The target is a haloacid dehalogenase-like hydrolase from Flavobacteriaceae.

Target sequence: MKISFDFDSTLSEPEMQELALKFISKGVDVSVTTSRREKMQGLNFSNEDLFEVTDKLGINRDKVVFTNFNPKYQYLKDFDMHFDDDEVEINDINNFPIKCIGFFFEPKVNTNLEKQY

Starting minibinder: MKFKTLKDVKEQALQFLFILRLILLVDNPNEEEAEDLISKIDDFLYENFEDEEEDEEEVLEEFEELYEEVNEYFKKNGYRFYIPPFEEED

In silico complex, binder last:
């Protein structure tokens, strides 16, 4: 079983990191599929924040897929699930004839806004 | 995925069973409700894909209800993710 997470606004969040750890503890093959670039001509293109998280979770760095602006469904045909906060990417996954099911992840709404009054 | 055929619906329902059983294994936020939903999907598969007497339109409508129930399970149990509803057009 293979499961994929986007990083930005998805696996960067503690709730998704906790879920990913639960999958990993049960022997699920967990990957990251991100629109980020891996590098461009040497320097100032940092993925240090991403790799800090994947190292913490025990996700091998060669399990991080950088799509460089290509649609994610092209990289997900062997996957069962993908989590992402980008509705366009999720809709593409779910409308393409692959087994992968895209799960839309909603950023948490700050409920303290109701108490400003 | 668009659900235009009974084959597509069957494959999607089987994938839901796989995913729900995995969620029960890793998190188990509401085991009884998840098992009830799994049983409901199993019944749907048995009733609609064992015989050739099925009305395609009725099966698709029944599956759409199951699809919404799967999403309600995730929402009710505090997950901040869901499978988007069927999109005809944008």
């Amino acid at each position: 079983m293979k499961i994929s997470f986007d990083f930005d606004s998805t696996l960067s969040e503690p709730e998704m990191q906790e879920l990913a750890l639960k999958f990993i503890s049960k022997g699920v093959d967990v990957s990251v599929t991100t629109s980020r670039r891996e590098k461009m001509q040497g320097l100032n293109f940092s993925n240090e924040d991403l790799f800090e998280v994947t190292d913490k979770l025990g996700i091998n760095r060669d399990k991080v897929v950088f799509t460089n602006f290509n649609p994610k469904y092209q990289y997900l045909k062997d996957f069962d699930m993908h989590f992402d906060d980008d509705e366009v990417e999720i809709n593409d996954i779910n409308n393409f004839p692959i087994k992968c099911i895209g799960f839309f992840f909603e950023p948490k709404v700050n409920t303290n806004l109701e108490k400003q009054y | 995925m668009k659900f235009k055929t009974l084959k597509d619906v069957k494959e999607q329902a089987l994938q839901f069973l796989f995913i729900l059983r995995l969620i029960l294994l890793v998190d188990n936020p509401n085991e009884e409700e998840a098992e009830d939903l799994i049983s409901k999907i199993d019944d749907f598969l048995y009733e609609n894909f064992e015989d050739e007497e099925e009305d395609e339109e009725e099966v698709l409508e029944e599956f759409e209800e199951l699809y919404e129930e799967v999403n309600e399970y995730f929402k009710k149990n505090g997950y901040r993710f869901y499978i988007p509803p069927f999109e005809e057009e944008d």

Every structure and outcome here is a computed prediction, with nothing measured in a lab.

## Helix 1 and two loops

Does K2R+Q15I+L25T+R80K impair binding? Yes, predicted binding is severely impaired. In the starting binder, Gln15 in helix 1 hydrogen-bonds to target Asp80, and Leu25 rests against target Lys26. In the loops, Lys2 grazes target Asn94 and Asn95, while Arg80 forms a salt bridge with target Glu15. Isoleucine cannot make glutamine's hydrogen bond, but the mutant has no reliable placement on the target, so no single edit can be blamed.

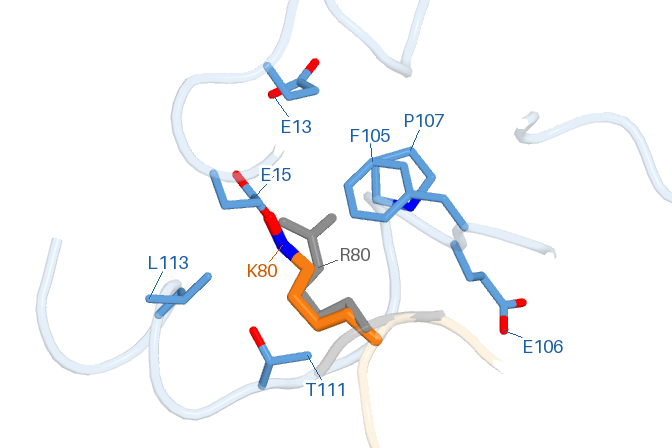
R80K, with the old side chain gray, the new one orange and target residues blue, including Glu15, Phe105 and Glu106. These views use one predicted model apiece and draw its polar contacts as dashes; the text follows the consensus of the predictions, so the two can differ.

## Position 25

Does L25Q weaken or strengthen binding? Neither; the prediction holds steady. Leu25, in the binder's first helix, leans on target Lys26, whereas glutamine only brushes it. That greasy contact seems dispensable. The starting design remains the running best.

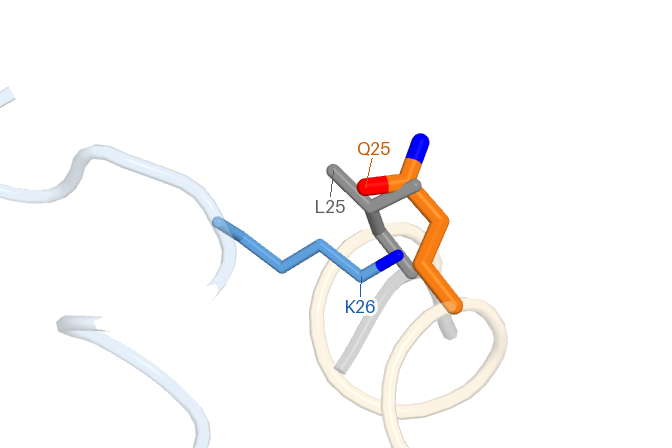
L25Q beside target Lys26.

## Position 87

Would you expect E87P to improve or spoil binding? It improves predicted binding and becomes the running best. Glu87, in the binder's tail loop, has no lasting contact, and proline just grazes target Asn95. Binder Pro84 gains contact with target Asn94 and binder Gln12 with target Ile101, although binder Asp27 loses its salt bridge to target Lys22. Proline restricts the backbone, so it may help by steadying the tail.

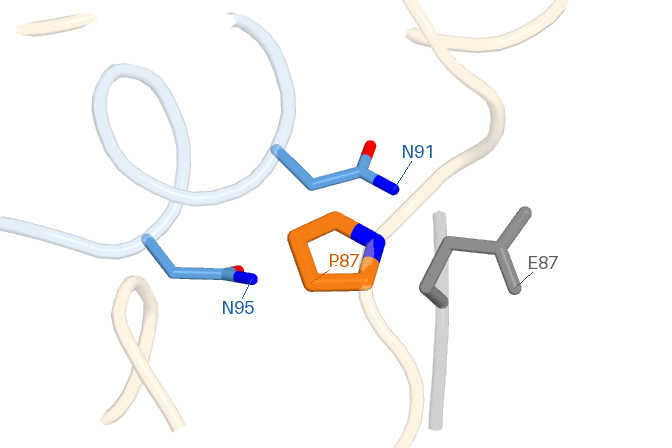
E87P near target Asn91 and Asn95.

## Position 18

Is binding impaired by F18K? No, it is predicted to improve, and the edit is carried forward. In the running best, Phe18 of helix 1 contacts only target Met1. Lysine keeps that contact and adds a salt bridge to target Asp80. A long hydrocarbon stem with a charged tip can serve both neighbours, which plausibly outweighs having the like charge of target Lys99 nearby.

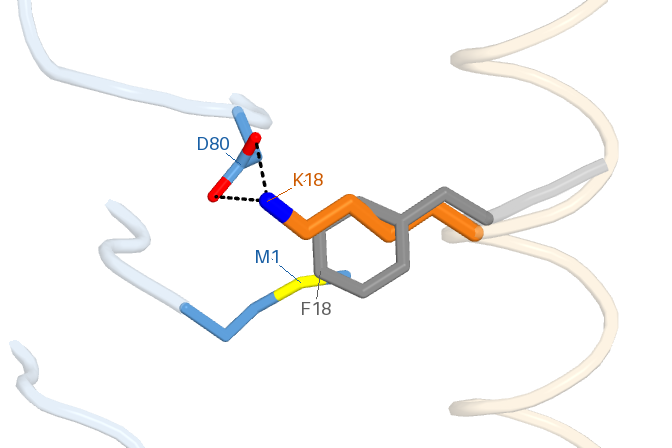
F18K with target Met1 and Asp80.

## Two helices and the long loop

Does K18M+F74I+R80H+F81G make binding weaker or stronger? Much weaker, by prediction, and the binder sits differently. Binder Met18 gives up the salt bridge to target Asp80, while Ile74 in helix 3 still meets target Phe103. In the long final loop, His80 loses arginine's bonds to target Glu15 and Glu106. Binder Phe81 lies among target Met16, Leu19, Phe83, Phe103 and Phe105, and glycine has no side chain to fill that space. Emptying this hydrophobic pocket is a likely cost, though it is not tested alone.

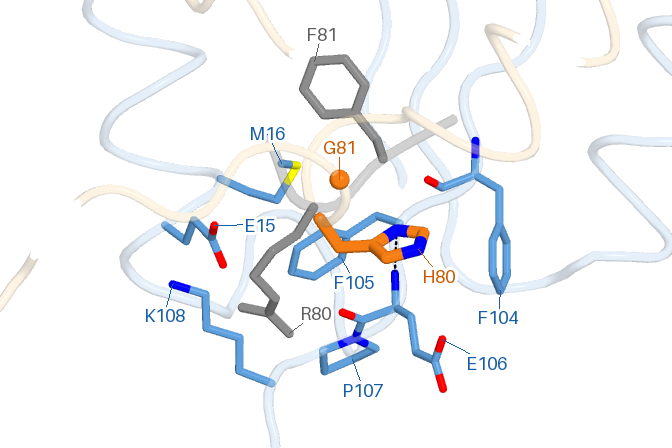
R80H and F81G with target residues including Glu15, Met16, Phe105 and Glu106.

## The first residue and helix 2

Can you tell whether M1D+E33D+E47K helps or harms binding? It helps in the prediction, and all three edits join the running best. Neither the binder's first residue nor positions 33 and 47 in helix 2 hold a contact, before or after. Binder Ile23 moves from target Phe23 to target Met81 and Phe103, and the salt bridge from binder Asp27 is lost. The effect appears indirect, and these contacts do not reveal which edit matters.

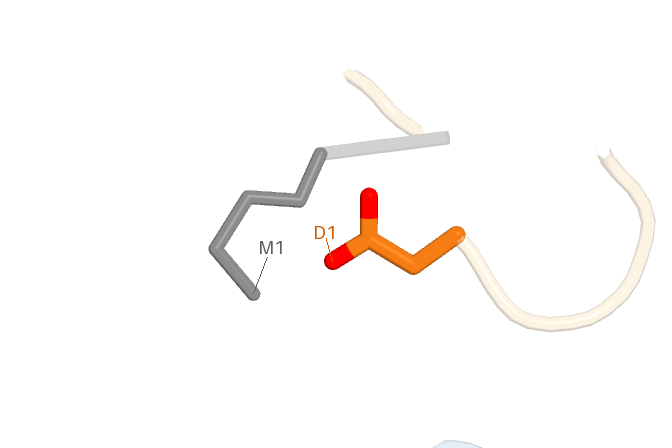
M1D, with the old binder laid onto the new pose and no target residue close enough to draw.

## Positions 28, 56 and 86

Does N28P+E56K+F86I impair binding? Yes, the model predicts a decline. Binder positions 28 and 86 lie in loops and 56 in helix 3, and none engages the target with either side chain. Some contacts appear elsewhere, but binder Ile23 leaves target Met81 and Phe103, and binder Pro84 leaves target Asn94. Those losses may matter, though their cause is unclear.

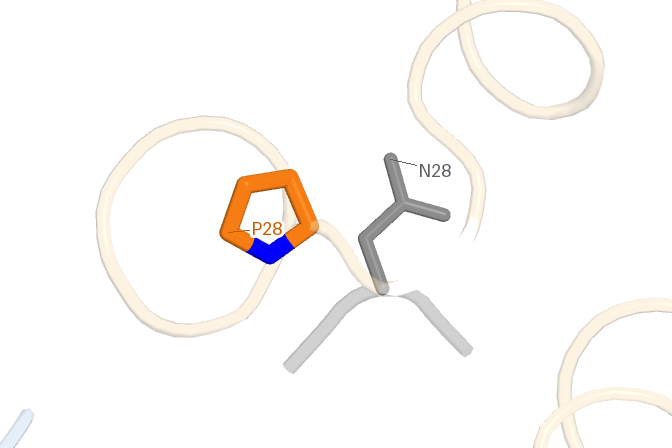
N28P, with no target residue close enough to draw.

## Loops at both ends

Does K2R+R80A+F81Y+I83V weaken or strengthen binding? It strengthens predicted binding, giving a new running best. Like the lysine before it, binder Arg2 contacts target Asn95 and Phe96 and hydrogen-bonds to the backbone of target Ile98. It drops the bond to Phe96 but reaches Pro97.

Binder Ala80 gives up the salt bridge to target Glu15, yet keeps the backbone hydrogen bond with target Glu106 and takes a positive charge away from target Lys108. Binder Tyr81 fills the same pocket as phenylalanine, and Val83 adds target Ile101 to its contact with Phe103. The credit belongs to the group, but the Glu15 salt bridge is evidently not essential.

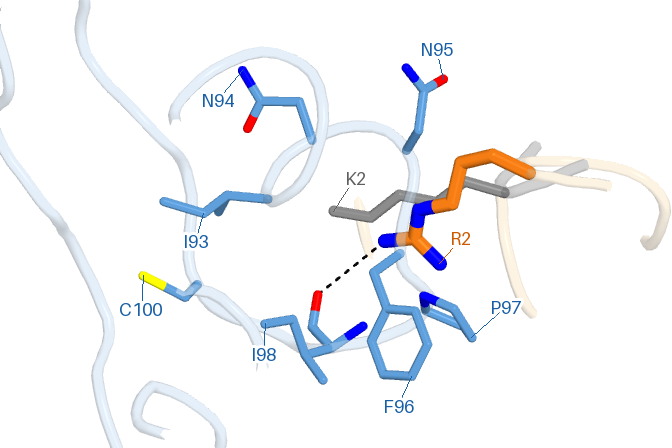
K2R beside the target's loop, including Asn95, Phe96, Pro97 and Ile98.

## Positions 49, 80 and 82

Is F49K+A80N+Y82R likely to improve or spoil binding? It spoils predicted binding badly. Binder position 49, in helix 2, stays clear of the target, and Asn80 keeps alanine's contacts. Binder Arg82 retains tyrosine's packing and backbone hydrogen bond with target Phe104, and adds salt bridges to target Glu87 and Glu106. Meanwhile binder Arg2 loses target Pro97 and Ile98. The new charge pairs do not rescue the combination, and we cannot separate its edits from this mutant alone.

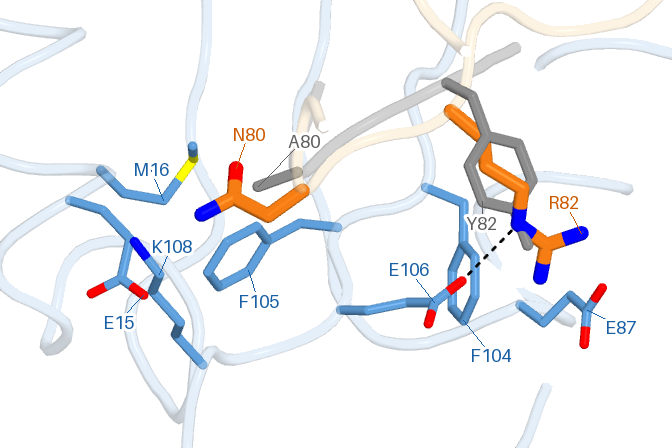
A80N and Y82R with target residues including Glu87, Phe104, Phe105 and Glu106.

## Position 12

Does Q12L get in the way of binding? Yes, predicted binding falls. Both glutamine and leucine reach from helix 1 to target Ile101, and binder Ile19 loses its contact with target Asp80. Leucine looks a natural partner for isoleucine, but a greasier side chain brings no benefit here. The contacts leave the decline largely unexplained.

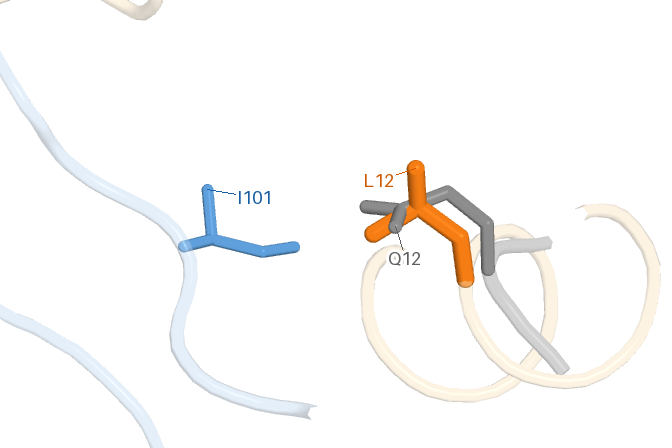
Q12L against target Ile101.

## Position 80

Does A80N alone weaken or strengthen binding? Neither; predicted binding is about the same, so the running best keeps alanine. Asparagine preserves the loop's contact with target Phe105 and its backbone hydrogen bond with target Glu106. It also reaches target Lys108, while binder Tyr81 slips off target Met16. Position 80 seems to work mainly through its backbone, which points toward F49K or Y82R as the trouble in the earlier triple mutant.

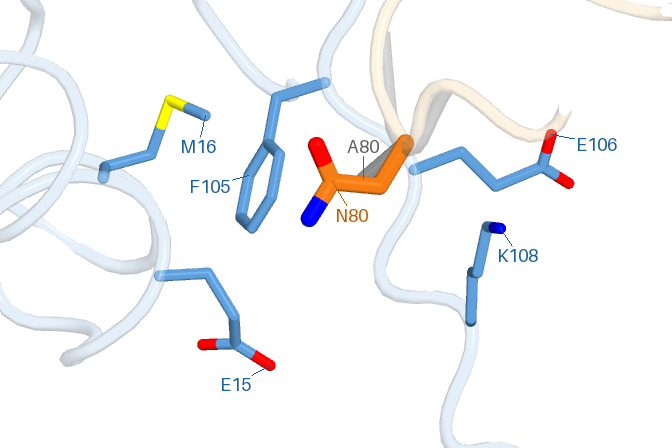
A80N with target residues including Phe105, Glu106 and Lys108.

## Position 2

What would you expect of R2H, better binding or worse? Far worse, according to the model. Binder Arg2 lies along target Asn95, Phe96 and Pro97 and hydrogen-bonds to the backbone of target Ile98, while histidine keeps none of this. Binder Gln15 also loses its hydrogen bonds to target Asp80 and Lys99. Histidine is shorter and mostly uncharged, so this loop probably needs the reach and positive tip that arginine and lysine share.

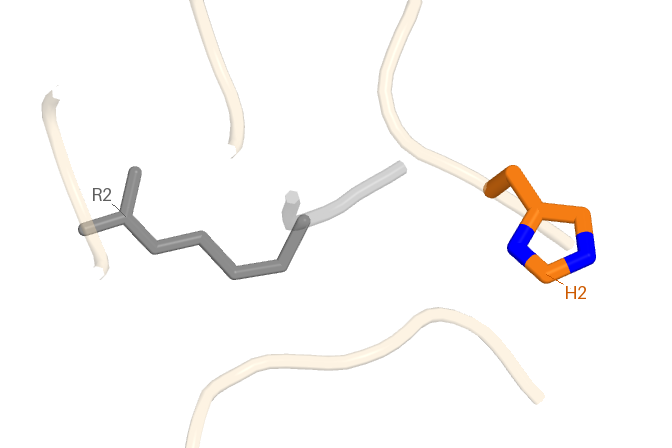
R2H, with the old binder laid onto the new pose and no target residue close enough to draw.

## The last residue

Does D90N impair binding? Yes, and the predicted loss is large. The binder's last residue makes no lasting contact as either aspartate or asparagine. Yet at the far end of the chain, binder Arg2 comes away from target Asn95, Phe96 and Pro97. The edit removes a negative charge, but the contacts do not explain why its effect travels so far.

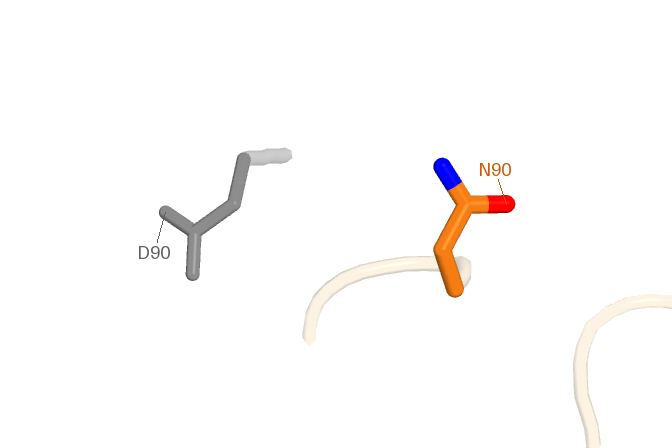
D90N, with the old binder laid onto the new pose and no target residue close enough to draw.

## Helix 1 and position 82

Is binding weakened or strengthened by I19M+L25Y+V26I+Y82M? It is greatly weakened in the prediction, with the binder repositioned. In helix 1, Met19 keeps target Met81 and Phe103 but loses isoleucine's contacts with target Asp80 and Ile101. Binder Tyr25 settles against target Lys26 as binder Ile26 leaves it. In the loop, Met82 loses the backbone hydrogen bond with target Phe104, and Arg2 again leaves its site. The side chains remain largely hydrophobic, so shape may be the problem, though no edit is isolated.

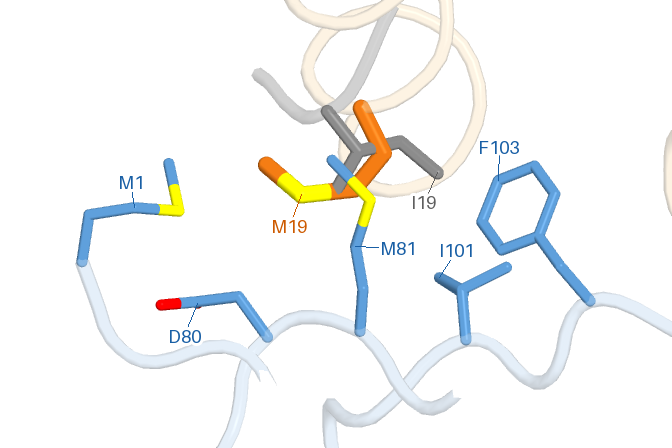
I19M with target Met1, Asp80, Met81, Ile101 and Phe103.

## Position 82

Would Y82R by itself tend to improve or spoil binding? It spoils predicted binding by a wide margin. Arginine keeps this loop position's packing and backbone hydrogen bond with target Phe104, and adds a salt bridge to target Glu106. However, binder Val83 loses target Ile101, and binder Pro87 loses target Asn95. Tyrosine may seat the following stretch of loop in a way that a flexible, charged side chain cannot. This edit could account for the F49K+A80N+Y82R result.

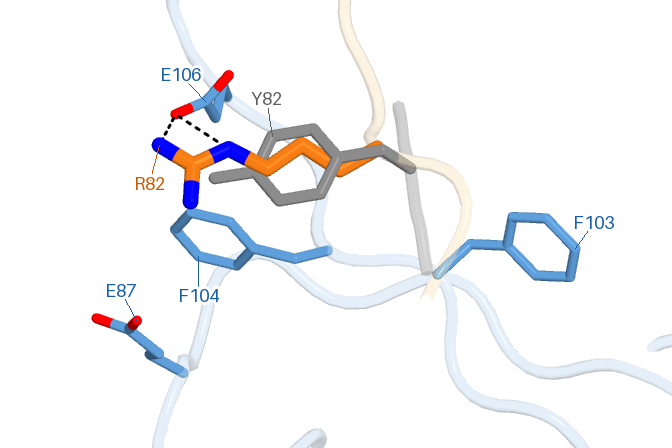
Y82R with target Glu87, Phe103, Phe104 and Glu106.

## Helix 1 and the tail

Does Q12N+V26A+Y82F+P87F impair binding? Yes, predicted binding drops sharply. Both helix edits shorten a side chain: binder Asn12 no longer reaches target Ile101, and Ala26 loses target Lys26. In the tail, Phe87 loses proline's contact with target Asn95. Binder Phe82 loses the backbone pairing with target Phe104 and only skims target Gly102 and Phe103. An aromatic ring therefore does not guarantee the pairing, but with the other edits present we cannot blame the missing hydroxyl.

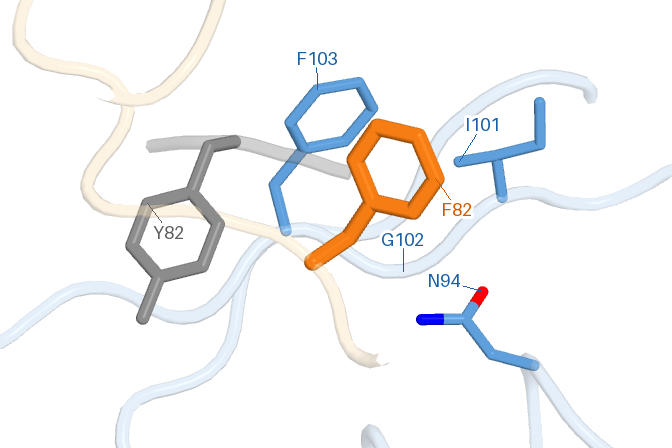
Y82F, with the old binder laid onto the new pose, near target Asn94, Ile101, Gly102 and Phe103.

## Positions 22, 74, 80 and 81

Does L22Y+F74L+A80R+Y81I weaken or strengthen binding? It weakens the modelled binding greatly. Binder Tyr22 in helix 1 keeps target Met1 and Val28 but loses target Phe23, and Leu74 in helix 3 hardly reaches target Phe103. Binder Arg80 forms a salt bridge with target Glu106, but its backbone now pairs with target Phe104. Binder Ile81 leaves target Met16, Leu19 and Phe83 for Ile101, keeping Phe103. The loop seems to have slid along the target's strand, perhaps because no ring anchors it in the pocket, though any of the edits could contribute.

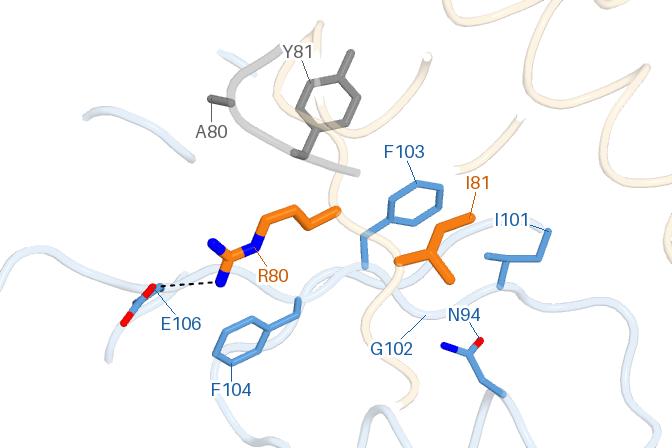
Y81I and A80R, with the old binder laid onto the new pose, near target residues including Ile101, Phe103, Phe104 and Glu106.

## Positions 18, 22, 81 and 82

Do you expect K18L+L22A+Y81F+Y82R to improve or spoil binding? The prediction is far poorer binding. In helix 1, Leu18 cannot form the salt bridge to target Asp80, and the small Ala22 loses target Phe23 and Val28. Binder Phe81 stays in its pocket but loses target Met16, while Arg82 keeps only the backbone bond with target Phe104. Y82R is very costly alone, so the share of the other edits is uncertain.

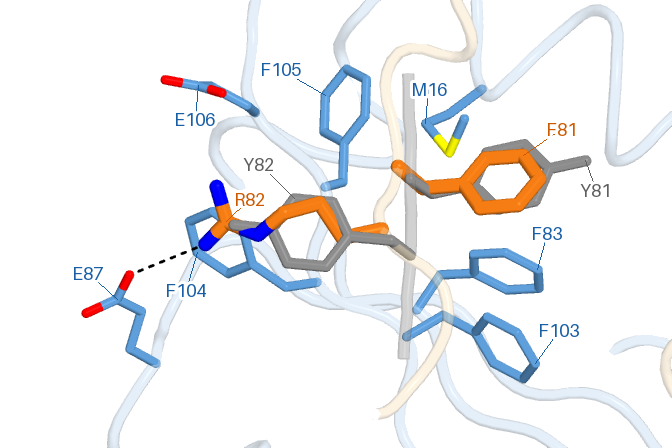
Y81F and Y82R with target residues including Met16, Phe83, Phe103 and Phe104.

## What the target wants

The best design carries M1D+K2R+F18K+E33D+E47K+R80A+F81Y+I83V+E87P. Its interface is confidently modelled, and its predicted binding is far better than that of the start.

Final sequence: DRFKTLKDVKEQALQFLKILRLILLVDNPNEEDAEDLISKIDDFLYKNFEDEEEDEEEVLEEFEELYEEVNEYFKKNGYAYYVPPFPEED

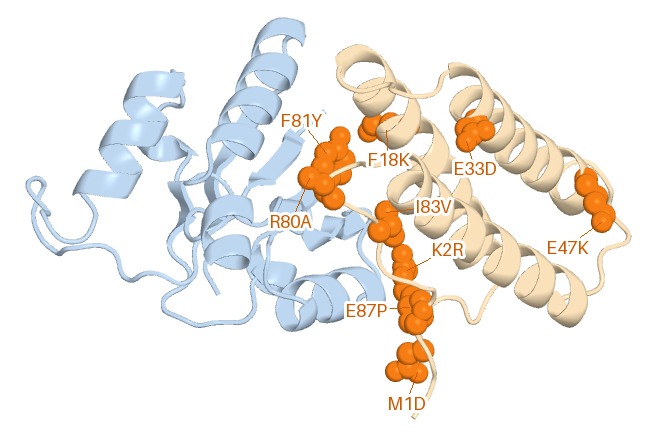
The whole final complex, with the target pale blue, the binder pale orange and side chains that differ from the start as orange spheres.

The predictions favor a hydrophobic core centred on target Met81, Ile101 and Phe103, covered by binder Phe16, Ile19, Ile23, Phe74 and Val83. Binder Leu22 and Val26 extend it toward target Phe23. In the long loop, they favor backbone pairing with target Phe104 and Glu106, an aromatic ring at binder position 81 for the pocket by target Leu19 and Phe83, tyrosine at 82 and proline at 87. Alanine or asparagine serves at 80.

Around this core, they favor a long, positive side chain at binder position 2 for the target's Asn95 to Ile98 loop, lysine at 18 and glutamine at 15 for target Asp80, and glutamine over leucine at 12. Position 25 tolerates glutamine.

The predictions argue against histidine at 2, arginine at 82 despite its extra salt bridge, and asparagine at 90 despite its lack of contacts. Removing the ring at 81 or shrinking Leu22 or Val26 also looks unwise, although that evidence comes only from combined edits.